A protein surface rich in proline and valine offers a binder few side-chain partners for hydrogen bonds, so the binder has to fit shallow, nonpolar contours while satisfying the backbone and polar groups around them. That is the problem at this site on a ricin B lectin domain-containing protein from Kitasatospora, approached here with a 79-residue helical minibinder. Nothing was assayed: all structures and all effects on binding are computed predictions.

Target sequence: MIGGAVLALTMTTAPAASAQPEGRVGQIQNLHFGRCLAVNPDQTVGLGPCVPVPPFLWDVPSEGTGQVRSLAANACLTDVDTSNPWGHAVLLPCTGDLRQVWEFTGPDGPFIKNVLTGRYLKANDSEGVYVGSQTGSHPEWAVR

Starting binder sequence: NDEAWFRYYINILKSIKESLKKIAEERPEFAEIVSKLIRRIEDLLNDPSATKDDLEDQLEFLNKVFEENPELFEELMRQ

Modelled complex:
């Protein structure tokens, strides 16, 4: 019941979430750790093994700017806590919200910047994924 | 907690195994490598002493195999 309702909602209201022909389904590897952007068991965003199955696969923009959608959650990476100098990237329904729009400095990275907040996707020394300034630990990624 | 991660990795490995079975049926040129990978996954899934770290090691091994076999990786992504 719940799954069916979600399917109908996502198919009719979020064509951007369907990702384009795109596509660019791939892994988003942190260059410092060599591990990949992942959906954790508690549905938060973290790092995991670079294995080509849905928790570790993302639909990324082919033209350098756009939504970053988890294949496992069918939800978009979103920069939240925007009143702070650093914050969390979470998964929310794909809606076109500018907090869900990310600019890649090249087609495959290395920097991934939120268009609304200007904050960069990064991983800290404990392998926690967050958003913050371009400097420090560890804002470089490769789409593969 | 380690139990949540253990169950998560178990489910991921089961999903990979099912995708590999489809690939072996659809693309005979991968059958030999895929059968070896399936056997490794099944042996681990059936090992009552396997730990979360053992499962993570298997996932990293699979990742290395897919890096070395990009056509298999592309086929897995199509699943």
């Amino acid at each position: 019941m719940i799954g069916g309702a979600v399917l109908a909602l996502t198919m009719t209201t979020a064509p951007a979430a369907s990702a384009q022909p795109e596509g660019r389904v791939g892994q988003i590897q942190n260059l410092h750790f060599g591990r990949c952007l992942a959906v954790n068991p508690d549905q938060t965003v973290g790092l995991g093994p670079c294995v080509p199955v849905p928790p570790f696969l993302w639909d990324v923009p082919s033209e350098g700017t756009g939504q970053v959608r988890s294949l496992a959650a069918n939800a978009c990476l979103t920069d939240v806590d925007t009143s702070n100098p650093w914050g969390h990237a979470v998964l929310l329904p794909c809606t076109g919200d500018l907090r869900q729009v990310w600019e890649f400095t090249g087609p495959d990275g290395p920097f991934i910047k939120n268009v609304l907040t200007g904050r960069y996707l990064k991983a800290n020394d404990s392998e926690g994924v967050y958003v913050g300034s371009q400097t420090g630990s560890h804002p470089e990624w490769a789409v593969r | 907690n380690d139990e949540a991660w253990f169950r998560y990795y178990i489910n991921i490995l089961k999903s990979i195994k099912e995708s590999l079975k489809k690939i072996a049926e659809e693309r005979p040129e991968f059958a030999e490598i895929v059968s070896k990978l399936i056997r490794r996954i099944e042996d681990l899934l059936n090992d009552p002493s396997a730990t979360k770290d053992d499962l993570e090691d298997q996932l990293e091994f699979l990742n290395k195999v897919f890096e070395e076999n990009p056509e298999l990786f592309e086929e897995l992504m199509r699943q």

The binder's first, third and fourth helices meet a target loop running from Pro49 to Leu57, along with its surroundings. Each candidate carries one swap in the binder and is compared with the baseline, the best design up to that point.

The L59K candidate is predicted to bind less strongly than the baseline. The binder's Leu59, in helix 3, rests against the target's Pro49, whereas the lysine variant cannot be placed reliably. A charged side chain is probably a poor partner for this nonpolar ring. Leucine stays.

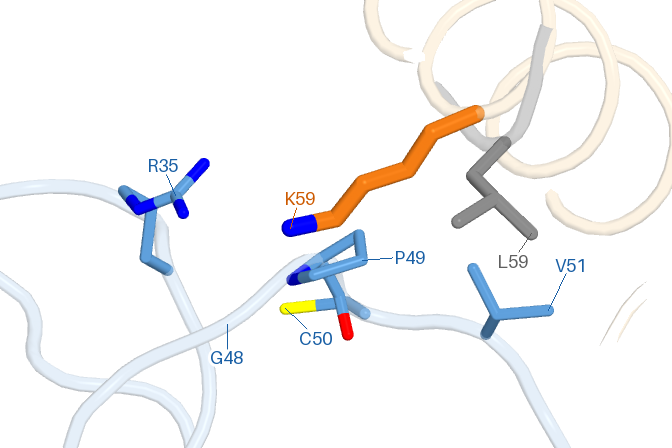
L59K laid onto the earlier design's pose near the target's Arg35, Pro49 and Val51, with the old side chain gray, the new one orange and target residues blue. Each close-up shows one of several predicted models, with close polar atoms joined by dashes; the description keeps to bonds found in a majority of the models.

Following E67L, predicted binding is essentially unaltered. The binder's Glu67, in helix 3, forms a salt bridge with the target's Arg144; leucine merely leans against that arginine, and the binder's Met77 gains contact with the target's Pro52. The charge pair seems dispensable, but the swap is not kept.

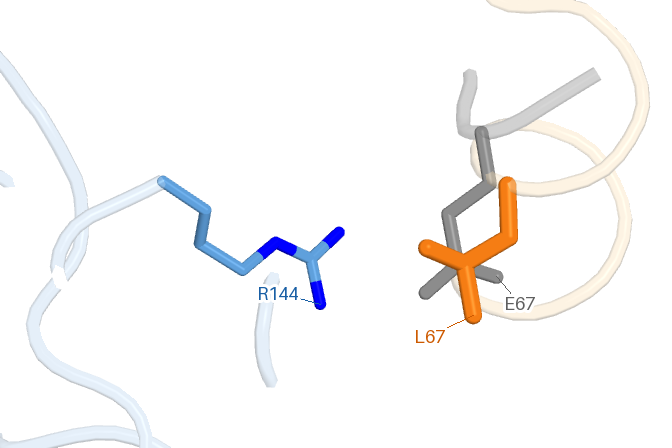
E67L beside the target's Arg144.

With L59F applied, binding is expected to be maintained. Phenylalanine keeps leucine's contact with the target's Pro49 and reaches Val51. Elsewhere, the binder's Tyr9 and Met77 pick up the target's Phe56 and Pro52, respectively, while its Trp5 leaves Asn40. Position 59 apparently accepts a larger hydrophobe without profiting from it, and the baseline stands.

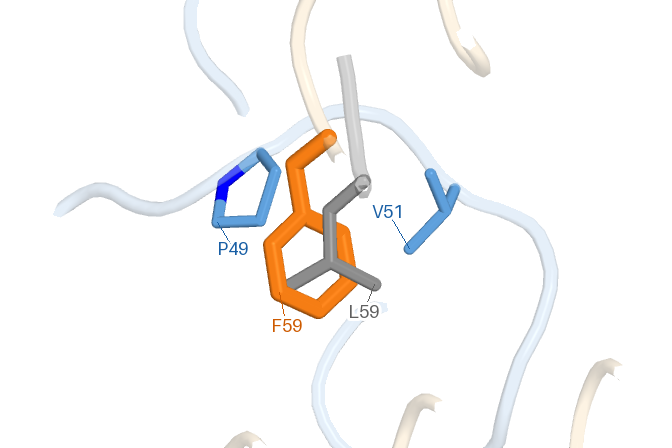
L59F with the target's Pro49 and Val51.

F73Y is classified by prediction as strongly affinity-enhancing. The binder's Phe73, in helix 4, lies against the target's Gln27 and Pro52. Tyrosine preserves the proline contact and hydrogen-bonds to Gln27, while the binder's Phe66 and Met77 gain the target's Val51 and Pro52, respectively. The added hydroxyl plausibly suits a spot where a nonpolar ring adjoins a polar amide. This candidate becomes the baseline.

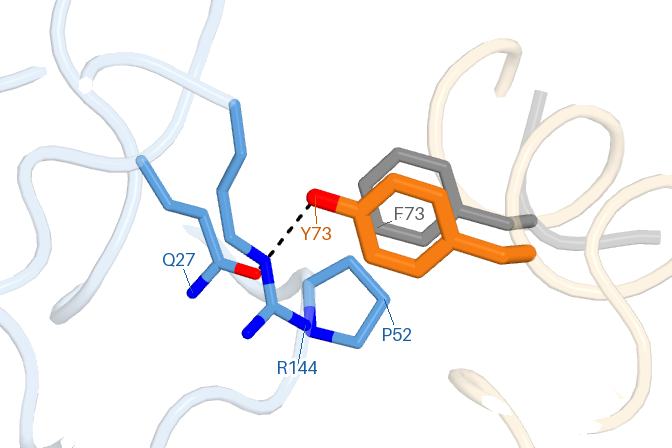
F73Y among the target's Gln27, Pro52 and Arg144.

For I12F, the computed call is worse. The binder's Ile12, in helix 1, sits against the target's Pro55 and Phe56. Phenylalanine touches both and adds Val53, but the binder's Phe66 loses the target's Val51. The larger ring may disturb the fit of the neighboring helix, and isoleucine is retained.

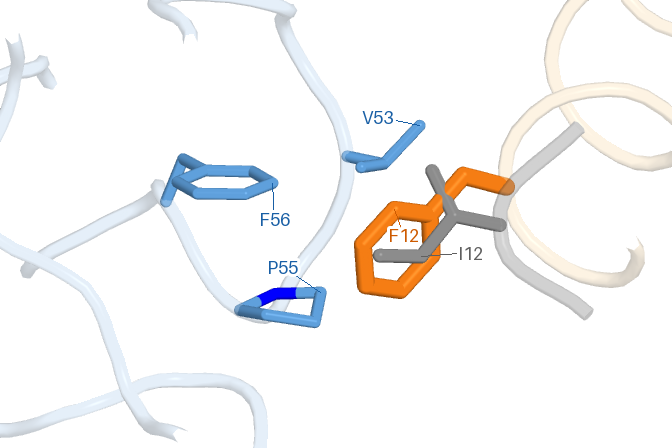
I12F with the target's Val53, Pro55 and Phe56.

The I12P candidate is predicted to bind far less strongly than the baseline. Isoleucine's contacts with the target's Pro55 and Phe56 give way to a complex with no dependable arrangement. Proline lacks the backbone NH that a helix needs and probably distorts helix 1. The swap is dropped.

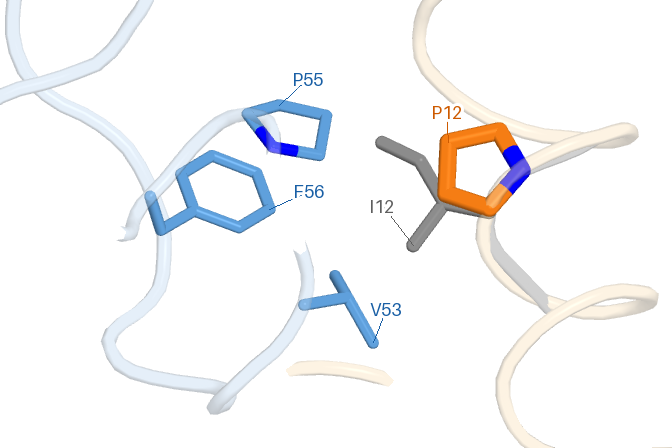
I12P laid onto the earlier design's pose near the target's Val53, Pro55 and Phe56.

Following Y8L, predicted binding is greatly reduced. The binder's Tyr8, in helix 1, hydrogen-bonds to the backbone of the target's Val39 and nestles among Asn40, Pro41 and Pro55. With leucine, the binder's placement becomes uncertain. Both ring and hydroxyl are removed, so this candidate cannot separate their contributions. Tyrosine stays.

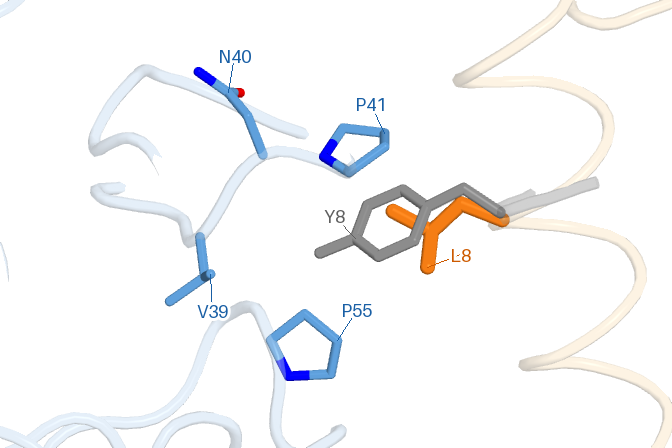
Y8L among the target's Val39, Asn40, Pro41 and Pro55.

With W5S applied, binding is expected to fall sharply. The binder's Trp5, early in helix 1, covers the target's Asn40 and Pro41, whereas serine only grazes Pro41. The salt bridge from the binder's Glu56 to the target's Arg35 also disappears. Serine is presumably too small to replace the broad indole face, and is not adopted.

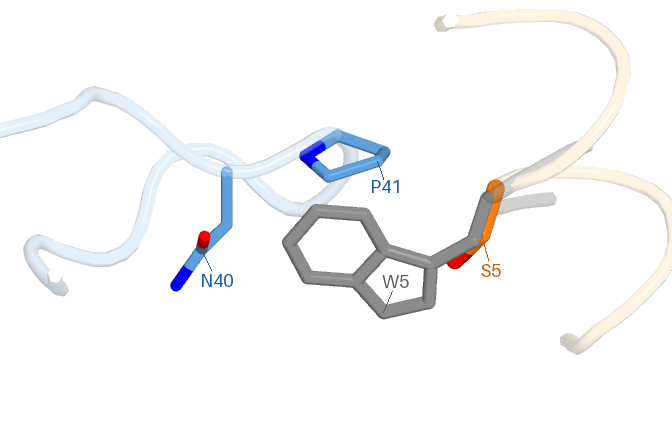
W5S beside the target's Asn40 and Pro41.

E56H is classified by prediction as affinity-neutral. The binder's Glu56, in helix 3, pairs with the target's Arg35; histidine finds no lasting partner. The binder's Leu59 also loses the target's Val51, and its Glu67 loses the bridge to Arg144. These interactions seem to contribute little on balance. The baseline is unchanged.

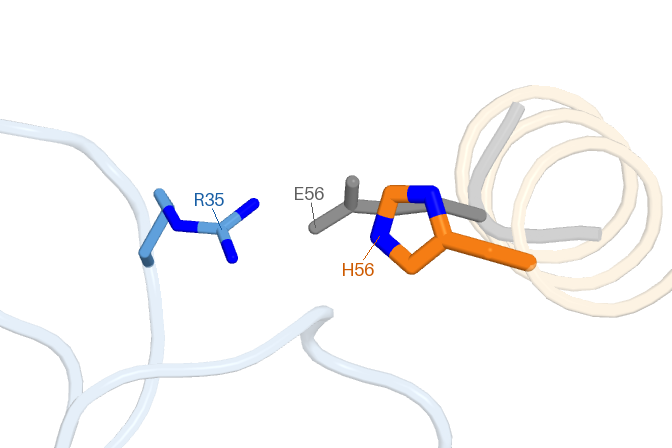
E56H near the target's Arg35.

For Y73Q, the computed call is worse. Glutamine still touches the target's Pro52 but lacks tyrosine's hydrogen bond to Gln27, and the binder's Ile16 and Phe66 both lose the target's Val51. Together with the phenylalanine comparison, this suggests that position 73 benefits from a hydroxyl presented on a rigid ring, rather than from polarity alone. Tyrosine remains.

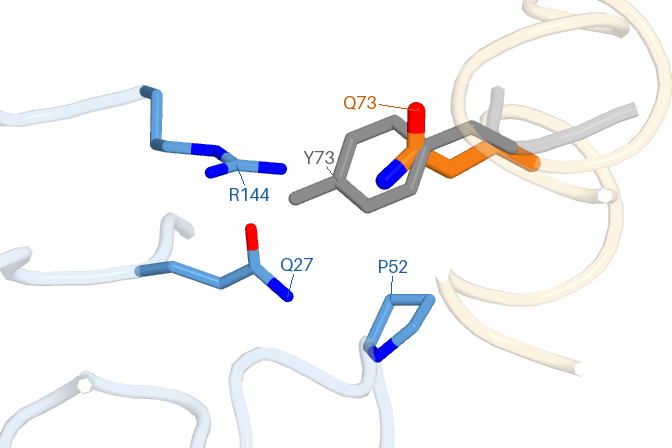
Y73Q among the target's Gln27, Pro52 and Arg144.

The E60L candidate is predicted to bind less strongly than the baseline. The binder's Glu60, in helix 3, bridges to the target's Arg35; leucine instead meets Pro49, and the binder shifts. Its Tyr9 gains the target's Pro49 and its Asn63 bonds to the Cys50 backbone, but its Phe66 leaves Val51. Either the lost charge pair or the displacement could be responsible. Glutamate is kept.

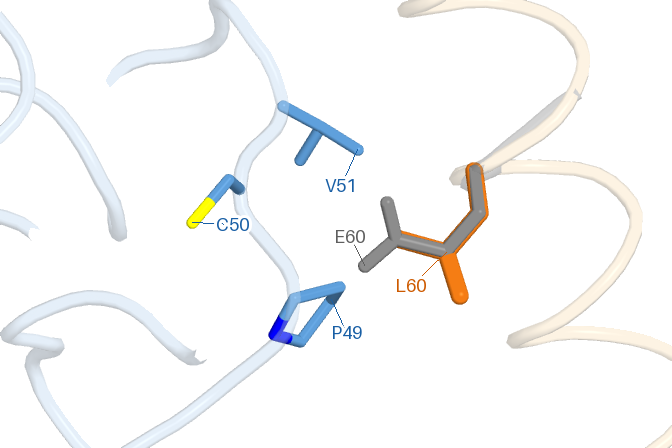
E60L near the target's Pro49, Cys50 and Val51, with the old binder laid onto the new pose.

Following M77F, predicted binding is greatly reduced. Methionine and phenylalanine at this helix 4 position touch the same target residues, Val25, Pro52 and Leu57. The binder's Tyr9 gains the target's Pro49, while its Phe66 loses Val51. These changes hardly explain so large a drop, although a rigid ring may fit less well than a flexible thioether chain. Methionine stays.

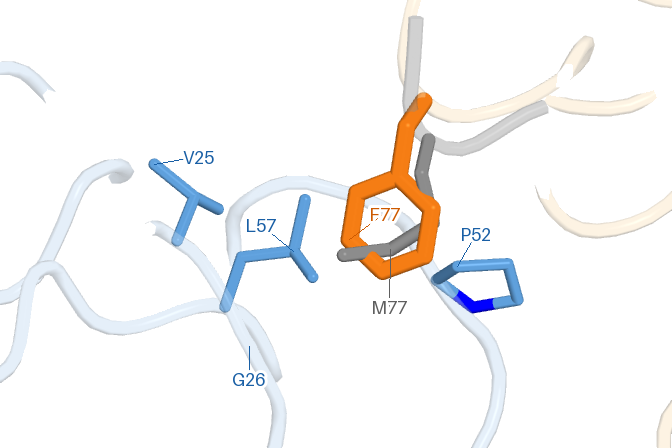
M77F with the target's Val25, Gly26, Pro52 and Leu57.

With E56R applied, binding is expected to be greatly enhanced. The bridge from the binder's Glu56 to the target's Arg35 is lost, and the new arginine makes no persistent target contact. The binder's Ile12 and Tyr73 gain packing with the target's Val53 and Gln27, while its Leu59, Glu67 and Met77 lose Val51, Arg144 and Val25, respectively. The contacts do not explain the gain. Histidine also removed the bridge, without predicted benefit, so something particular to arginine, perhaps its charge or helix preference, may matter. This candidate becomes the baseline.

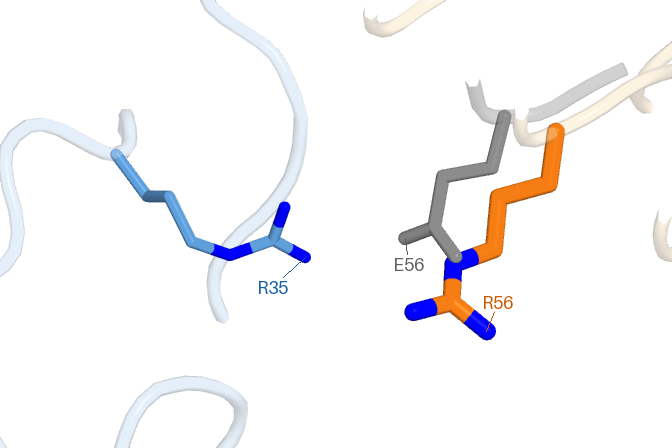
E56R near the target's Arg35.

N11W is classified by prediction as strongly affinity-reducing. The binder's Asn11, in helix 1, does not consistently reach the target. Tryptophan reaches the target's Pro55, but the binder's adjacent Ile12 loses Val53. The extra bulk may crowd a region already occupied by the binder's Tyr8 and Ile12. The swap is discarded.

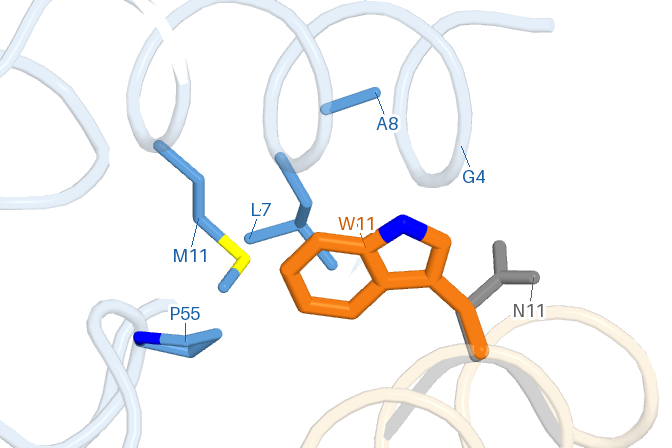
N11W near the target's Leu7, Ala8, Met11 and Pro55, with the old binder laid onto the new pose.

For W5I, the computed call is far worse. Tryptophan spans the target's Asn40 and Pro41, but isoleucine holds on to neither. Since both serine and isoleucine fare badly, the position probably needs reach and a broad flat surface, which hydrophobicity alone does not supply. Tryptophan is retained.

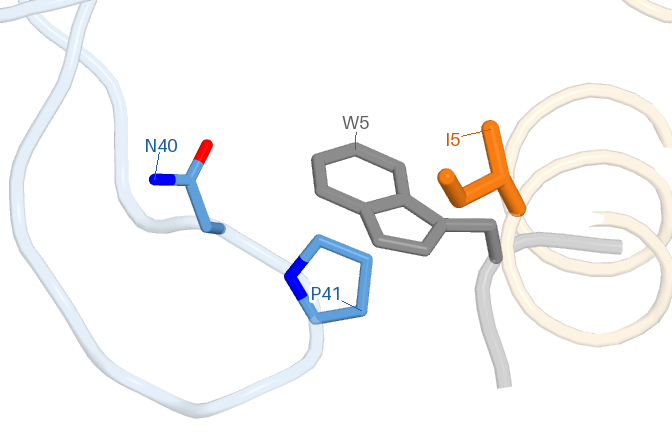
W5I beside the target's Asn40 and Pro41.

The Y8F candidate is predicted to bind less strongly than the baseline. Phenylalanine keeps the target's Pro41 and Pro55 and adds Phe56, but gives up Asn40 and the hydrogen bond to the Val39 backbone. The hydroxyl therefore appears useful, and the larger penalty seen earlier with leucine suggests that the ring contributes too. Tyr8 remains in the binder.

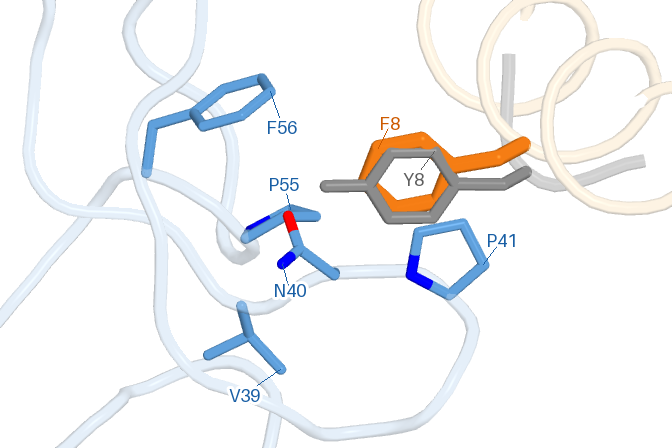
Y8F among the target's Val39, Asn40, Pro41, Pro55 and Phe56.

Following F66H, predicted binding is greatly reduced. The binder's Phe66, in helix 3, covers the target's Val51 and Pro52. Histidine keeps Pro52 and hydrogen-bonds to the Cys50 backbone, but loses Val51. The binder's Met77 regains the target's Val25, and its Ile12 loses Val53. The new bond seemingly cannot repay the cost of putting a smaller, polar ring on this hydrophobic stretch. Phenylalanine stays.

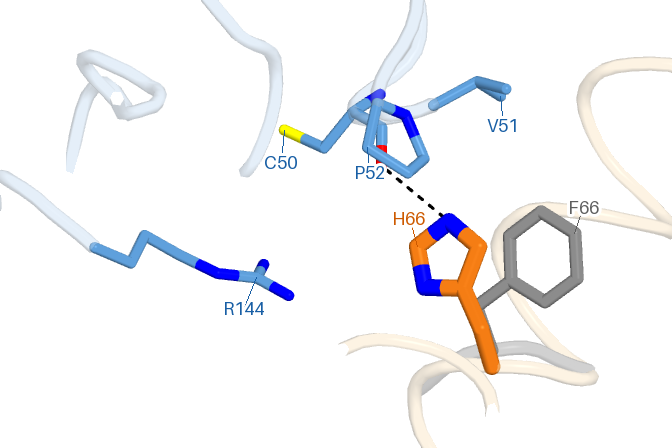
F66H with the target's Cys50, Val51, Pro52 and Arg144.

With N63E applied, binding is expected to be enhanced. In the baseline, the binder's Asn63, in helix 3, only rests against the target's Cys50. Glutamate contacts both Pro49 and Cys50 and hydrogen-bonds to the Cys50 backbone. The binder's Leu59 gains the target's Val51 and Phe56, though its Tyr73 loses packing with Gln27. The longer side chain plausibly lays its methylenes along the loop while its carboxylate accepts a backbone NH. This candidate becomes the baseline.

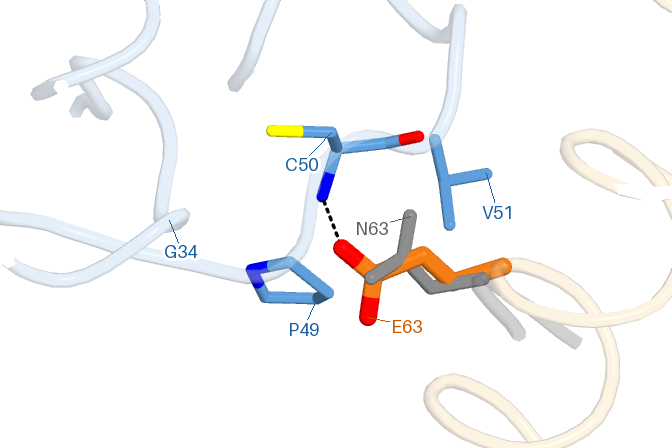
N63E among the target's Gly34, Pro49, Cys50 and Val51.

I16F is classified by prediction as affinity-reducing. The binder's Ile16, in helix 1, touches the target's Val51 and Val53; phenylalanine keeps only Val53. The binder's Tyr9, Leu62 and Tyr73 gain the target's Phe56, Val51 and Gln27, respectively, but its Trp5 loses Asn40 and its Tyr8 loses Val39, hydrogen bond included. The bulkier ring may lever helix 1 out of position. Isoleucine is kept.

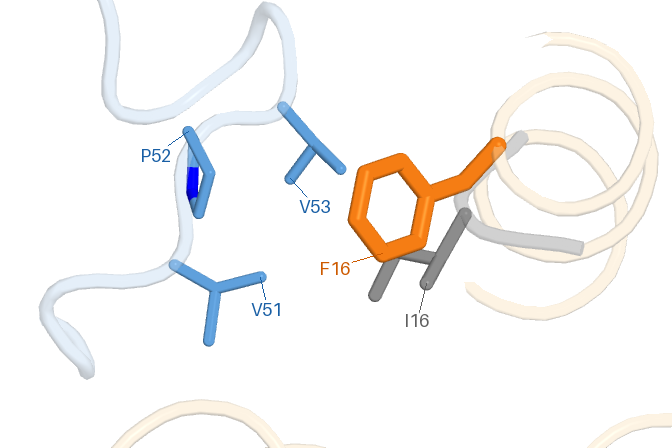
I16F with the target's Val51, Pro52 and Val53.

The best design overall carries E56R/N63E/F73Y. It is predicted to bind far more strongly than the starting design, with a confidently modelled interface.

Final binder sequence: NDEAWFRYYINILKSIKESLKKIAEERPEFAEIVSKLIRRIEDLLNDPSATKDDLRDQLEFLEKVFEENPELYEELMRQ

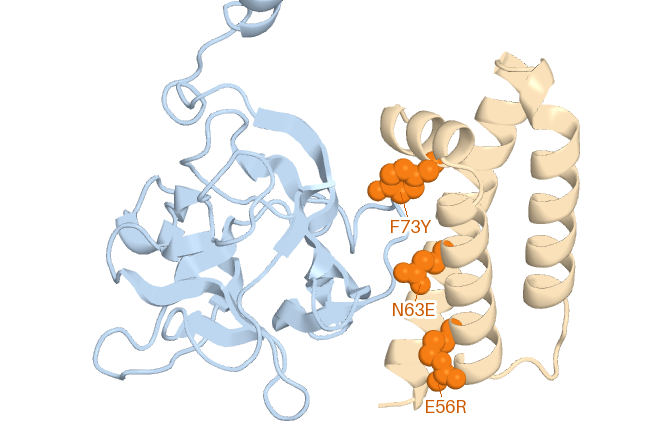
The whole final complex, with the target pale blue, the binder pale orange and the side chains changed by E56R/N63E/F73Y as orange spheres.

Against this target, the predictions favor close nonpolar cover of the proline-rich loop, with hydrogen bonds around its margins. In the binder's helix 1, they favor tryptophan at position 5 over the target's Asn40 and Pro41, tyrosine at 8 to reach the Val39 backbone, and compact isoleucines at 12 and 16 against Pro55, Phe56, Val51 and Val53. In helix 3, they favor leucine or phenylalanine at 59 beside the target's Pro49, glutamate at 63 for the Cys50 backbone, and phenylalanine at 66 over Val51 and Pro52. In helix 4, Tyr73 bonds to the target's Gln27 and surrounds Pro52 together with the binder's Met77 and untested Leu76. Arginine is preferred at binder position 56 for reasons the contacts leave open, and glutamate outperforms leucine at 60, although the final interface needs no salt bridge.

The predictions disfavor larger aromatic side chains at binder positions 11, 12, 16 and 77, smaller residues at 5 and 8, proline at 12, lysine at 59, histidine at 66 and glutamine at 73. An added contact or hydrogen bond is no guarantee of better predicted binding, particularly when it displaces existing packing against the loop.